Minibinder variants against dynein light chain roadblock-type 2

Target, dynein light chain roadblock-type 2 from Oreochromis niloticus: MFLVEQGEEVEAQMKRIEATKGVIGTLVVDPDGVPIRSTLDQSMTLQYAGQLRQLVILARSAVRDIDPQNDLSALRVRSKSNEIIVVTENNYLVIGIQKLPEPDISMSREVGVLAVLQHPFLSA

Starting binder, a minibinder of 88 residues: QLNPFEAAVENGDYSSEMGAEDEAHLEMLAAWLYQKEKQSGNDSPEEKKLRKATLKAYKKAKKSKSKKDLKKFYKLFRKYKKARRKSQ

The two are predicted to dock like this:
Amino acid sequence: MFLVEQGEEVEAQMKRIEATKGVIGTLVVDPDGVPIRSTLDQSMTLQYAGQLRQLVILARSAVRDIDPQNDLSALRVRSKSNEIIVVTENNYLVIGIQKLPEPDISMSREVGVLAVLQHPFLSA
Amino acid sequence: QLNPFEAAVENGDYSSEMGAEDEAHLEMLAAWLYQKEKQSGNDSPEEKKLRKATLKAYKKAKKSKSKKDLKKFYKLFRKYKKARRKSQ
């Protein structure tokens, strides 16, 4: 019962994320680096899970080395075409991939990025 | 230690067949196992043995489509993850 509730909550969170504007994929990775839920095809799932876990390990180490009383809660990786949002919870990774607008040269990139990044995990 | 999908199978009715969601998760975990097989240069003997046994259990569960065989796969998968953690 308790474990079933946690699985239902995770699925509900993924569905809310999938409904968020611009999100083209979601992925959940367990503490051992195993993808346990994904909307992506198999090849992309394995690649995202592996690469992002390594990034999270390094980022968490950096955060803790700078302030041992702190911990990593989220990681955002912006590339030319998308932004990857990784939320850490009990060593699980909840990952959203958000498609960005077509690249252009805009003086207001920070504003555009902020609008795209506003809390897709909380926009239920 | 059990993720929600492993727990659902562990506590579920063994007399039923795997559903489509169970099959999809099984295939994803198998793909992960094969990826680790390709990356296995520094694996311990215990890791290699458990990975091979888990892949055998995958093939059996895939053929039979039974939740009983899926449970056996998940038991071996957990042992493999544990052995892998100890060697890292």
């Amino acid at each position: 019962m308790f474990l079933v509730e946690q699985g239902e909550e995770v699925e509900a969170q993924m569905k809310r994320i999938e409904a968020t504007k611009g999100v083209i994929g979601t992925l959940v990775v367990d503490p051992d680096g195993v993808p346990i839920r994904s909307t992506l095809d198999q090849s992309m799932t394995l690649q995202y899970a592996g690469q992002l876990r390594q990034l999270v390990i390094l980022a968490r180490s950096a955060v803790r080395d700078i302030d041992p009383q702190n911990d990593l809660s989220a990681l955002r990786v912006r590339s030319k075409s998308n932004e990857i949002i990784v939320v850490t919870e009990n060593n699980y990774l909840v990952i959203g991939i958000q498609k960005l607008p077509e690249p252009d040269i805009s003086m207001s990139r920070e504003v555009g990025v902020l609008a795209v990044l506003q809390h897709p995990f909380l926009s239920a | 230690q059990l993720n929600p999908f492993e727990a659902a199978v562990e506590n579920g009715d063994y007399s039923s067949e795997m559903g489509a969601e169970d099959e999809a998760h099984l295939e994803m975990l198998a793909a992960w196992l094969y990826q680790k097989e390709k990356q296995s240069g520094n694996d311990s003997p215990e890791e290699k043995k458990l990975r091979k046994a888990t892949l055998k259990a995958y093939k059996k569960a895939k053929k039979s489509k039974s939740k009983k065989d899926l449970k056996k796969f998940y038991k071996l998968f957990r042992k493999y993850k544990k052995a892998r953690r100890k060697s890292q």

The site centers on a target loop that combines acidic D30 and D32 with G33 and nonpolar V34 and P35, next to a helix bearing Q42 and L46. From the starting binder's second helix, M28 rests on target P35 and A31 on Q42, while W32 hydrogen bonds to the G33 backbone and covers V34, P35 and L46. From its fourth helix, F77 meets target V34, and K81 and R85 form salt bridges with the acidic residues. All structures and binding outcomes here are computed predictions, and none has been checked by experiment.

1. Once P4K and F5L are in the sequence, predicted affinity is lower. In the binder's first helix, P4 grazes target L3, and F5 grazes I36 and R37. The variant cannot be placed reliably on the target. Losing a rigid proline or an aromatic ring could be responsible, but the pair does not separate these possibilities. Neither replacement is kept.

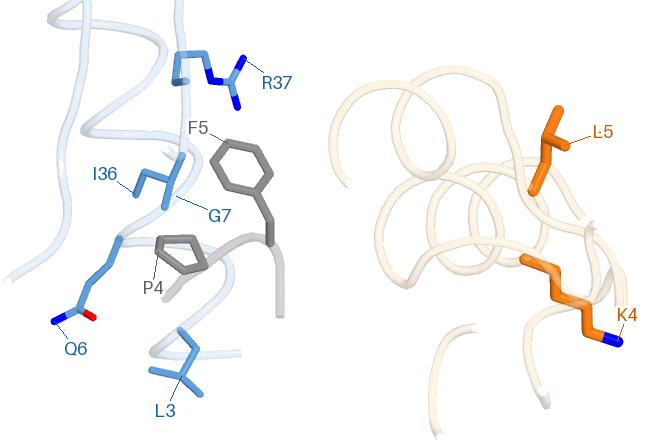
P4K and F5L laid onto the earlier pose near target L3, I36 and R37, with old side chains gray, new ones orange and target residues blue. The close-ups each come from a single predicted structure, whose polar contacts are dashed; some don't hold up in repeat predictions, and the text doesn't count them.

2. Relative to the best design so far, R84E is predicted to make a far poorer binder. R84, in the binder's fourth helix, only brushes target D32, and the variant has no dependable docked structure. Turning a positive charge negative beside an acidic loop probably introduces repulsion, even from the edge of the interface. R84 stays.

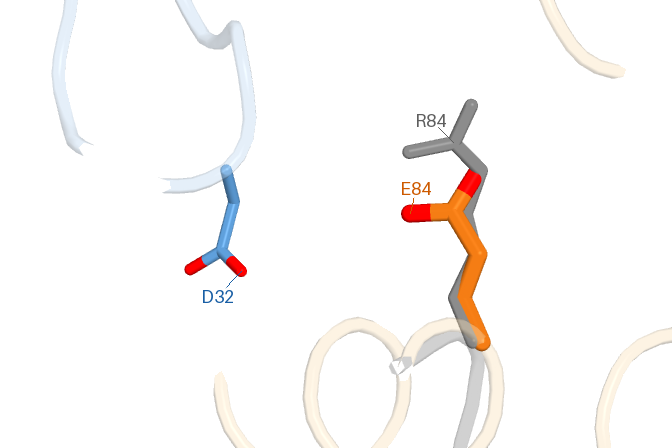
R84E laid onto the earlier pose, beside target D32.

3. In comparison to the best design so far, the binder carrying Y14P shows a predicted gain in affinity. Position 14 lies in a binder loop, and neither tyrosine nor proline makes lasting contact with the target, so the contacts do not explain the gain. Proline may help by restricting the loop's movement. Y14P is carried forward.

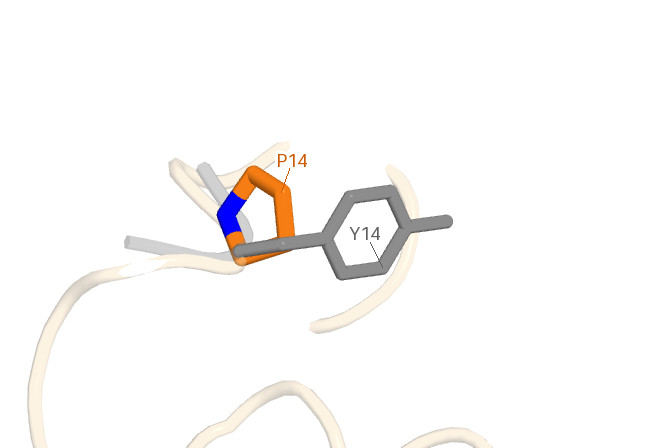
Y14P with the old binder laid onto the new pose and no target residue close enough to draw.

4. Our model suggests that F5I with L29N greatly enhances recognition of the target. In the binder's first helix, F5 lies against target R37, whereas I5 settles on I36, a good nonpolar match. In the second helix, N29 only skims target V34 and P35, as L29 does. Elsewhere, binder N3 gains a hydrogen bond to target D30 and contact with Y92, and binder P4 reaches I36, although K81 loses contact with V34. A better seated N-terminus likely accounts for the gain, but neither replacement can be credited alone. Both join Y14P in the best design so far.

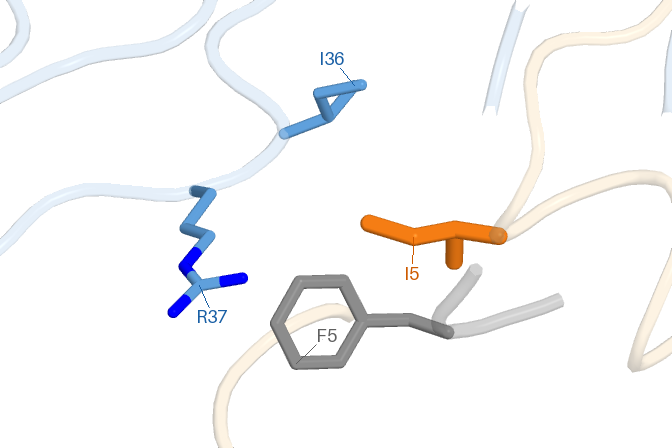
F5I beside target I36 and R37.

5. With Q35E and R84E in the sequence, affinity is expected to be much lower. Position 35, in the binder's second helix, stays in marginal contact with target L46. E84 loses the arginine's light touch on target D32, and neighboring R85 no longer packs against that residue. The result fits the repulsion inferred in variant 2, leaving the effect of Q35E unknown. Both are discarded.

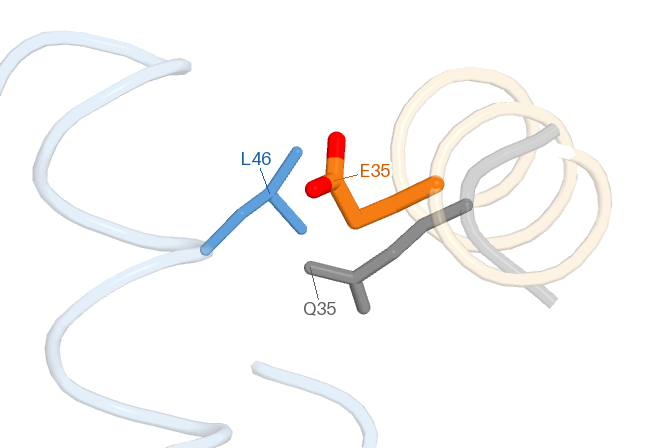
Q35E beside target L46.

6. I5Y and R85K together make the binder a far poorer predicted partner than the best design so far. Binder I5 sits on target I36, and R85 both rests against D32 and forms a salt bridge with it. No reliable complex emerges for the variant. Tyrosine may be too bulky, and lysine keeps the charge but lacks arginine's reach and broad hydrogen-bonding group. Either could matter, and neither is adopted.

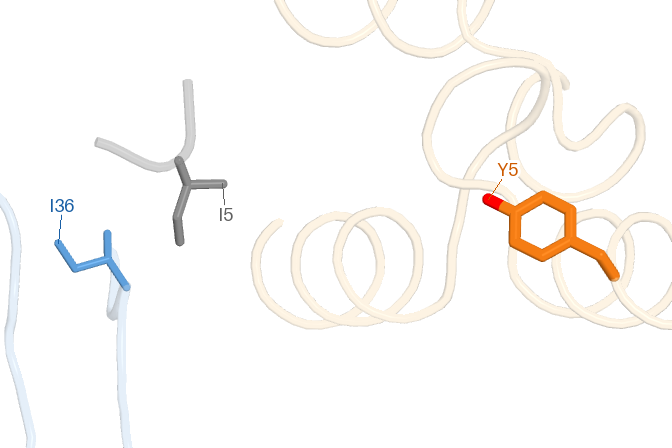
I5Y laid onto the earlier pose, next to target I36.

7. The binder carrying N3R shows a large computed loss of affinity. N3, just before the binder's first helix, hydrogen bonds to target D30 and nestles against D30, I36 and Y92. Arginine might seem to suit the aspartate, but the binder shifts and R3 merely grazes target F2 and Q6. Binder P4 leaves Y92, I5 leaves I36, and K81 loses its salt bridge to D32. New contacts from binder L2 to Y92 and from R84 to the D32 backbone do not compensate. The spot appears to need a more precise fit than a long cation offers, and N3 stays.

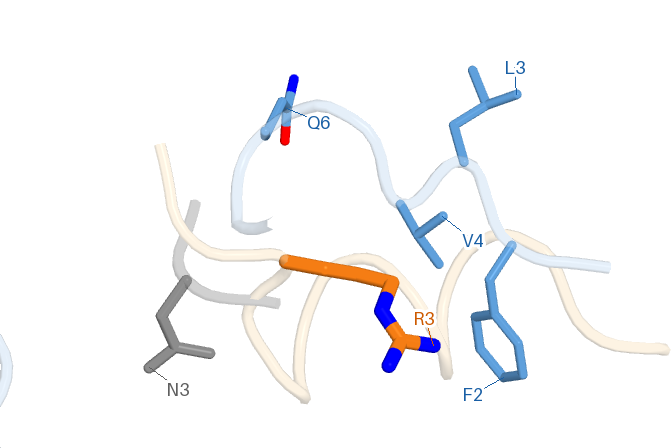
N3R with the old binder laid onto the new pose, near target F2, L3, V4 and Q6.

8. Our model suggests that M28L strongly hinders recognition of the target. From the binder's second helix, M28 now spans target P35, Q42, T45 and L46. Leucine retains P35 and T45 but loses Q42 and L46. Although both side chains are hydrophobic, the longer, unbranched methionine seems better able to bridge the target's loop and helix. M28 is retained.

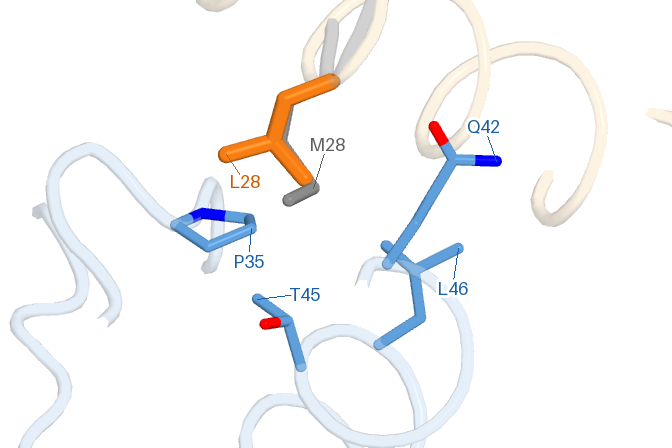
M28L among target P35, Q42, T45 and L46.

9. Once Q1S and N3S are in place, predicted affinity is much lower. The binder's first residue has no persistent target contact in either form. S3 loses the asparagine's hold on target D30, I36 and Y92, the binder moves, and its P4 comes away from I36 and Y92. Binder E6 is no longer close to the like-charged D30, but any relief is evidently too small. The lost contacts point toward position 3, though this pair cannot isolate it. Neither replacement is kept.

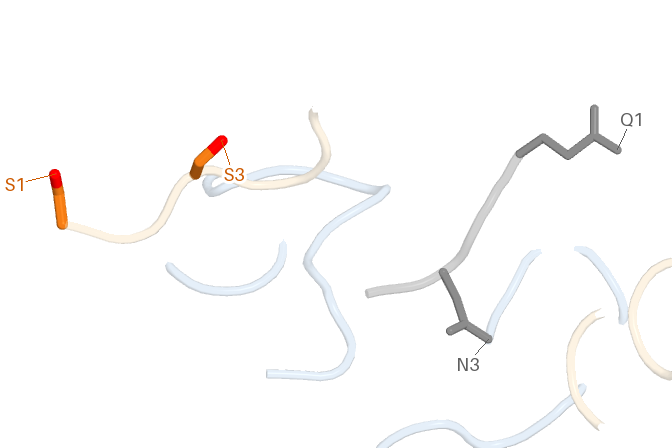
N3S and Q1S with the old binder laid onto the new pose and no target residue close enough to draw.

10. Relative to the best design so far, W32F is predicted to make a poorer binder. Phenylalanine in this second-helix position still covers target G33, V34 and L46, but loses P35 and the hydrogen bond to the G33 backbone. Binder R84 gains a hydrogen bond to the target's D32 backbone, without making up the difference. Tryptophan probably suits the site because it combines a broad ring with an NH donor. W32 stays.

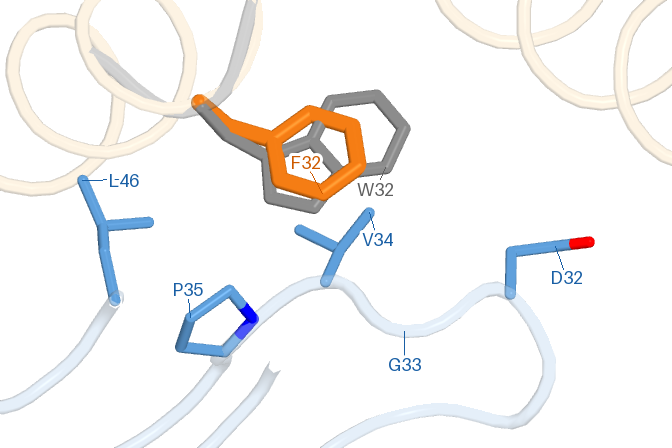
W32F against target G33, V34, P35 and L46.

11. The binder carrying N3S alone shows a large predicted loss of affinity. In place of the asparagine's hydrogen bond to target D30 and its fit against I36 and Y92, there is no trustworthy binding arrangement. Serine can hydrogen bond but is probably too short to do the same job. This replacement is thus sufficient for a loss like that in variant 9, and it is dropped.

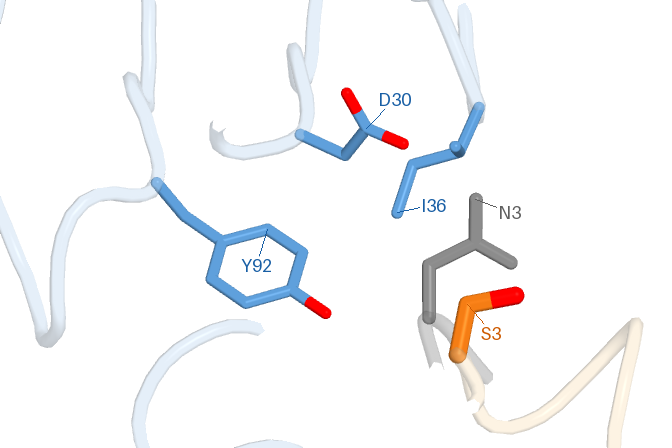
N3S laid onto the earlier pose, near target D30, I36 and Y92.

12. Our model suggests that Q35I with Q88H greatly hinders recognition. Binder Q35 is at the fringe of target L46, and the C-terminal Q88 has no stable contact with the target. The variant's placement is uncertain, and such sparse starting contacts do not explain the loss or show which replacement causes it. Both glutamines remain.

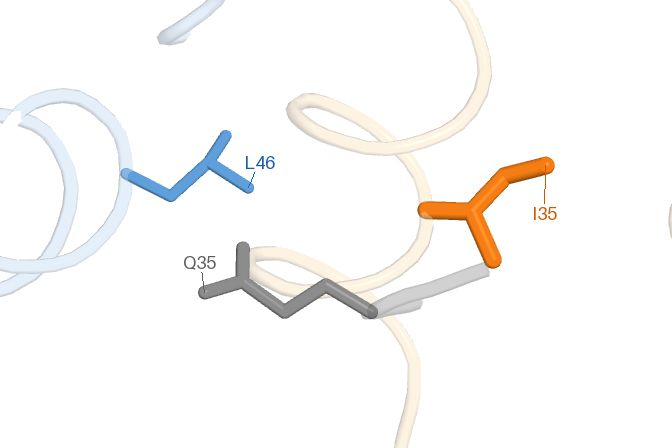
Q35I laid onto the earlier pose, beside target L46.

13. With L2Q in the sequence, affinity is expected to be lower. At this position in the binder's N-terminal loop, leucine and glutamine both make only glancing contact with target Y92. A nonpolar side chain may be preferable near the ring, but the contacts show no clear cause. L2 is kept.

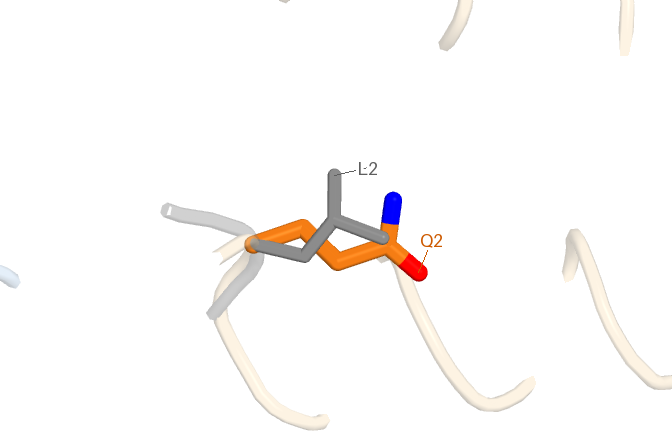
L2Q, with no target residue close enough to draw.

14. F77H makes the binder a far poorer predicted partner than the best design so far. F77 extends from the binder's fourth helix onto target V34, and the histidine variant cannot be docked with confidence. A smaller, more polar ring is probably a poor match for the valine's hydrocarbon surface. F77 stays.

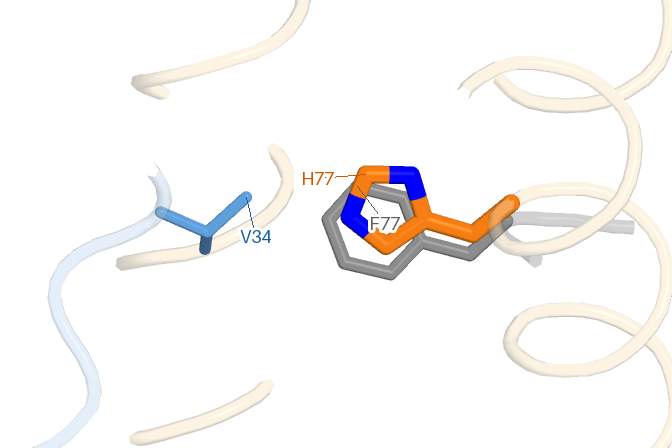
F77H beside target V34.

15. The binder carrying N3Y and P4L shows a steep computed loss of affinity. Binder N3 supplies the hydrogen bond to target D30, and both it and P4 lie against I36 and Y92. The variant yields no convincing complex. Tyrosine may crowd this spot, consistent with the other results at position 3, while leucine gives up proline's rigidity at the start of the helix. Their shares cannot be separated, and both are discarded.

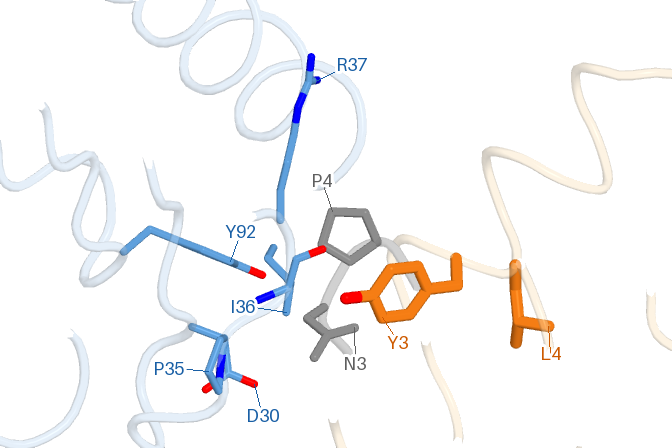
N3Y and P4L laid onto the earlier pose, near target D30, I36 and Y92.

16. Our model suggests that A31T strongly hinders recognition of the target. A31, in the binder's second helix, sits against target Q42, and with threonine the bound position is unresolved. The branched side chain may not fit this close approach, and it also favors a helix less than alanine does. A31 is retained.

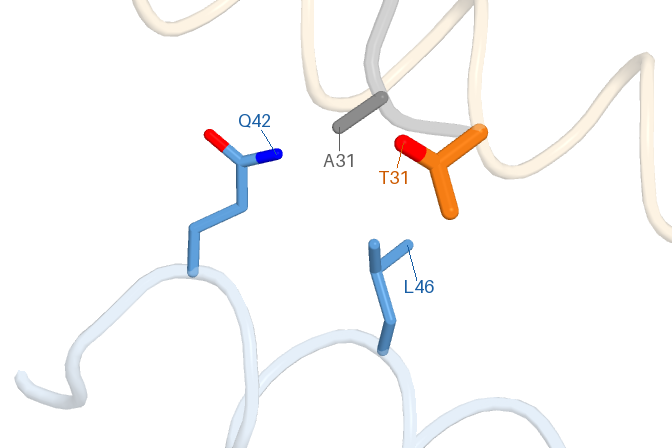
A31T laid onto the earlier pose, near target Q42 and L46.

The best design overall is variant 4, which carries F5I, Y14P and L29N. It is predicted to bind far better than the starting design, with a confidently modelled interface.

Final sequence: QLNPIEAAVENGDPSSEMGAEDEAHLEMNAAWLYQKEKQSGNDSPEEKKLRKATLKAYKKAKKSKSKKDLKKFYKLFRKYKKARRKSQ

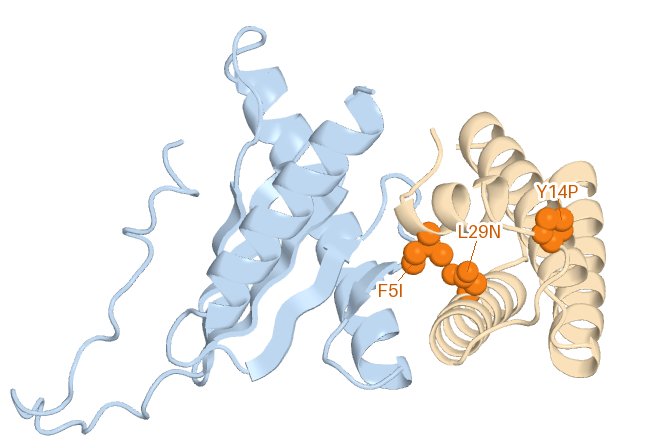
The final complex, with the target pale blue, the binder pale orange and side chains that differ from the start shown as orange spheres.

For this target, the predictions favor a binder that surrounds the loop from D30 to P35 with closely fitted side chains. At the binder's N-terminus, they favor asparagine at position 3 to hydrogen bond with target D30, with compact, nonpolar P4 and I5 against I36, although those two are only ever changed in pairs with other edits. In the second helix, they favor flexible methionine at 28, small alanine at 31, and tryptophan at 32 to cover the loop and bond to the target's G33 backbone. In the fourth helix, they favor hydrophobic F77 on target V34 and a positive face of K81, R84 and R85 toward the acidic residues. L2 and P14 are also preferred, for less clear reasons. The changes to avoid are a negative charge at binder position 84, a longer or shorter side chain at 3, branching at 28 or 31, and a smaller or more polar ring at 32 or 77.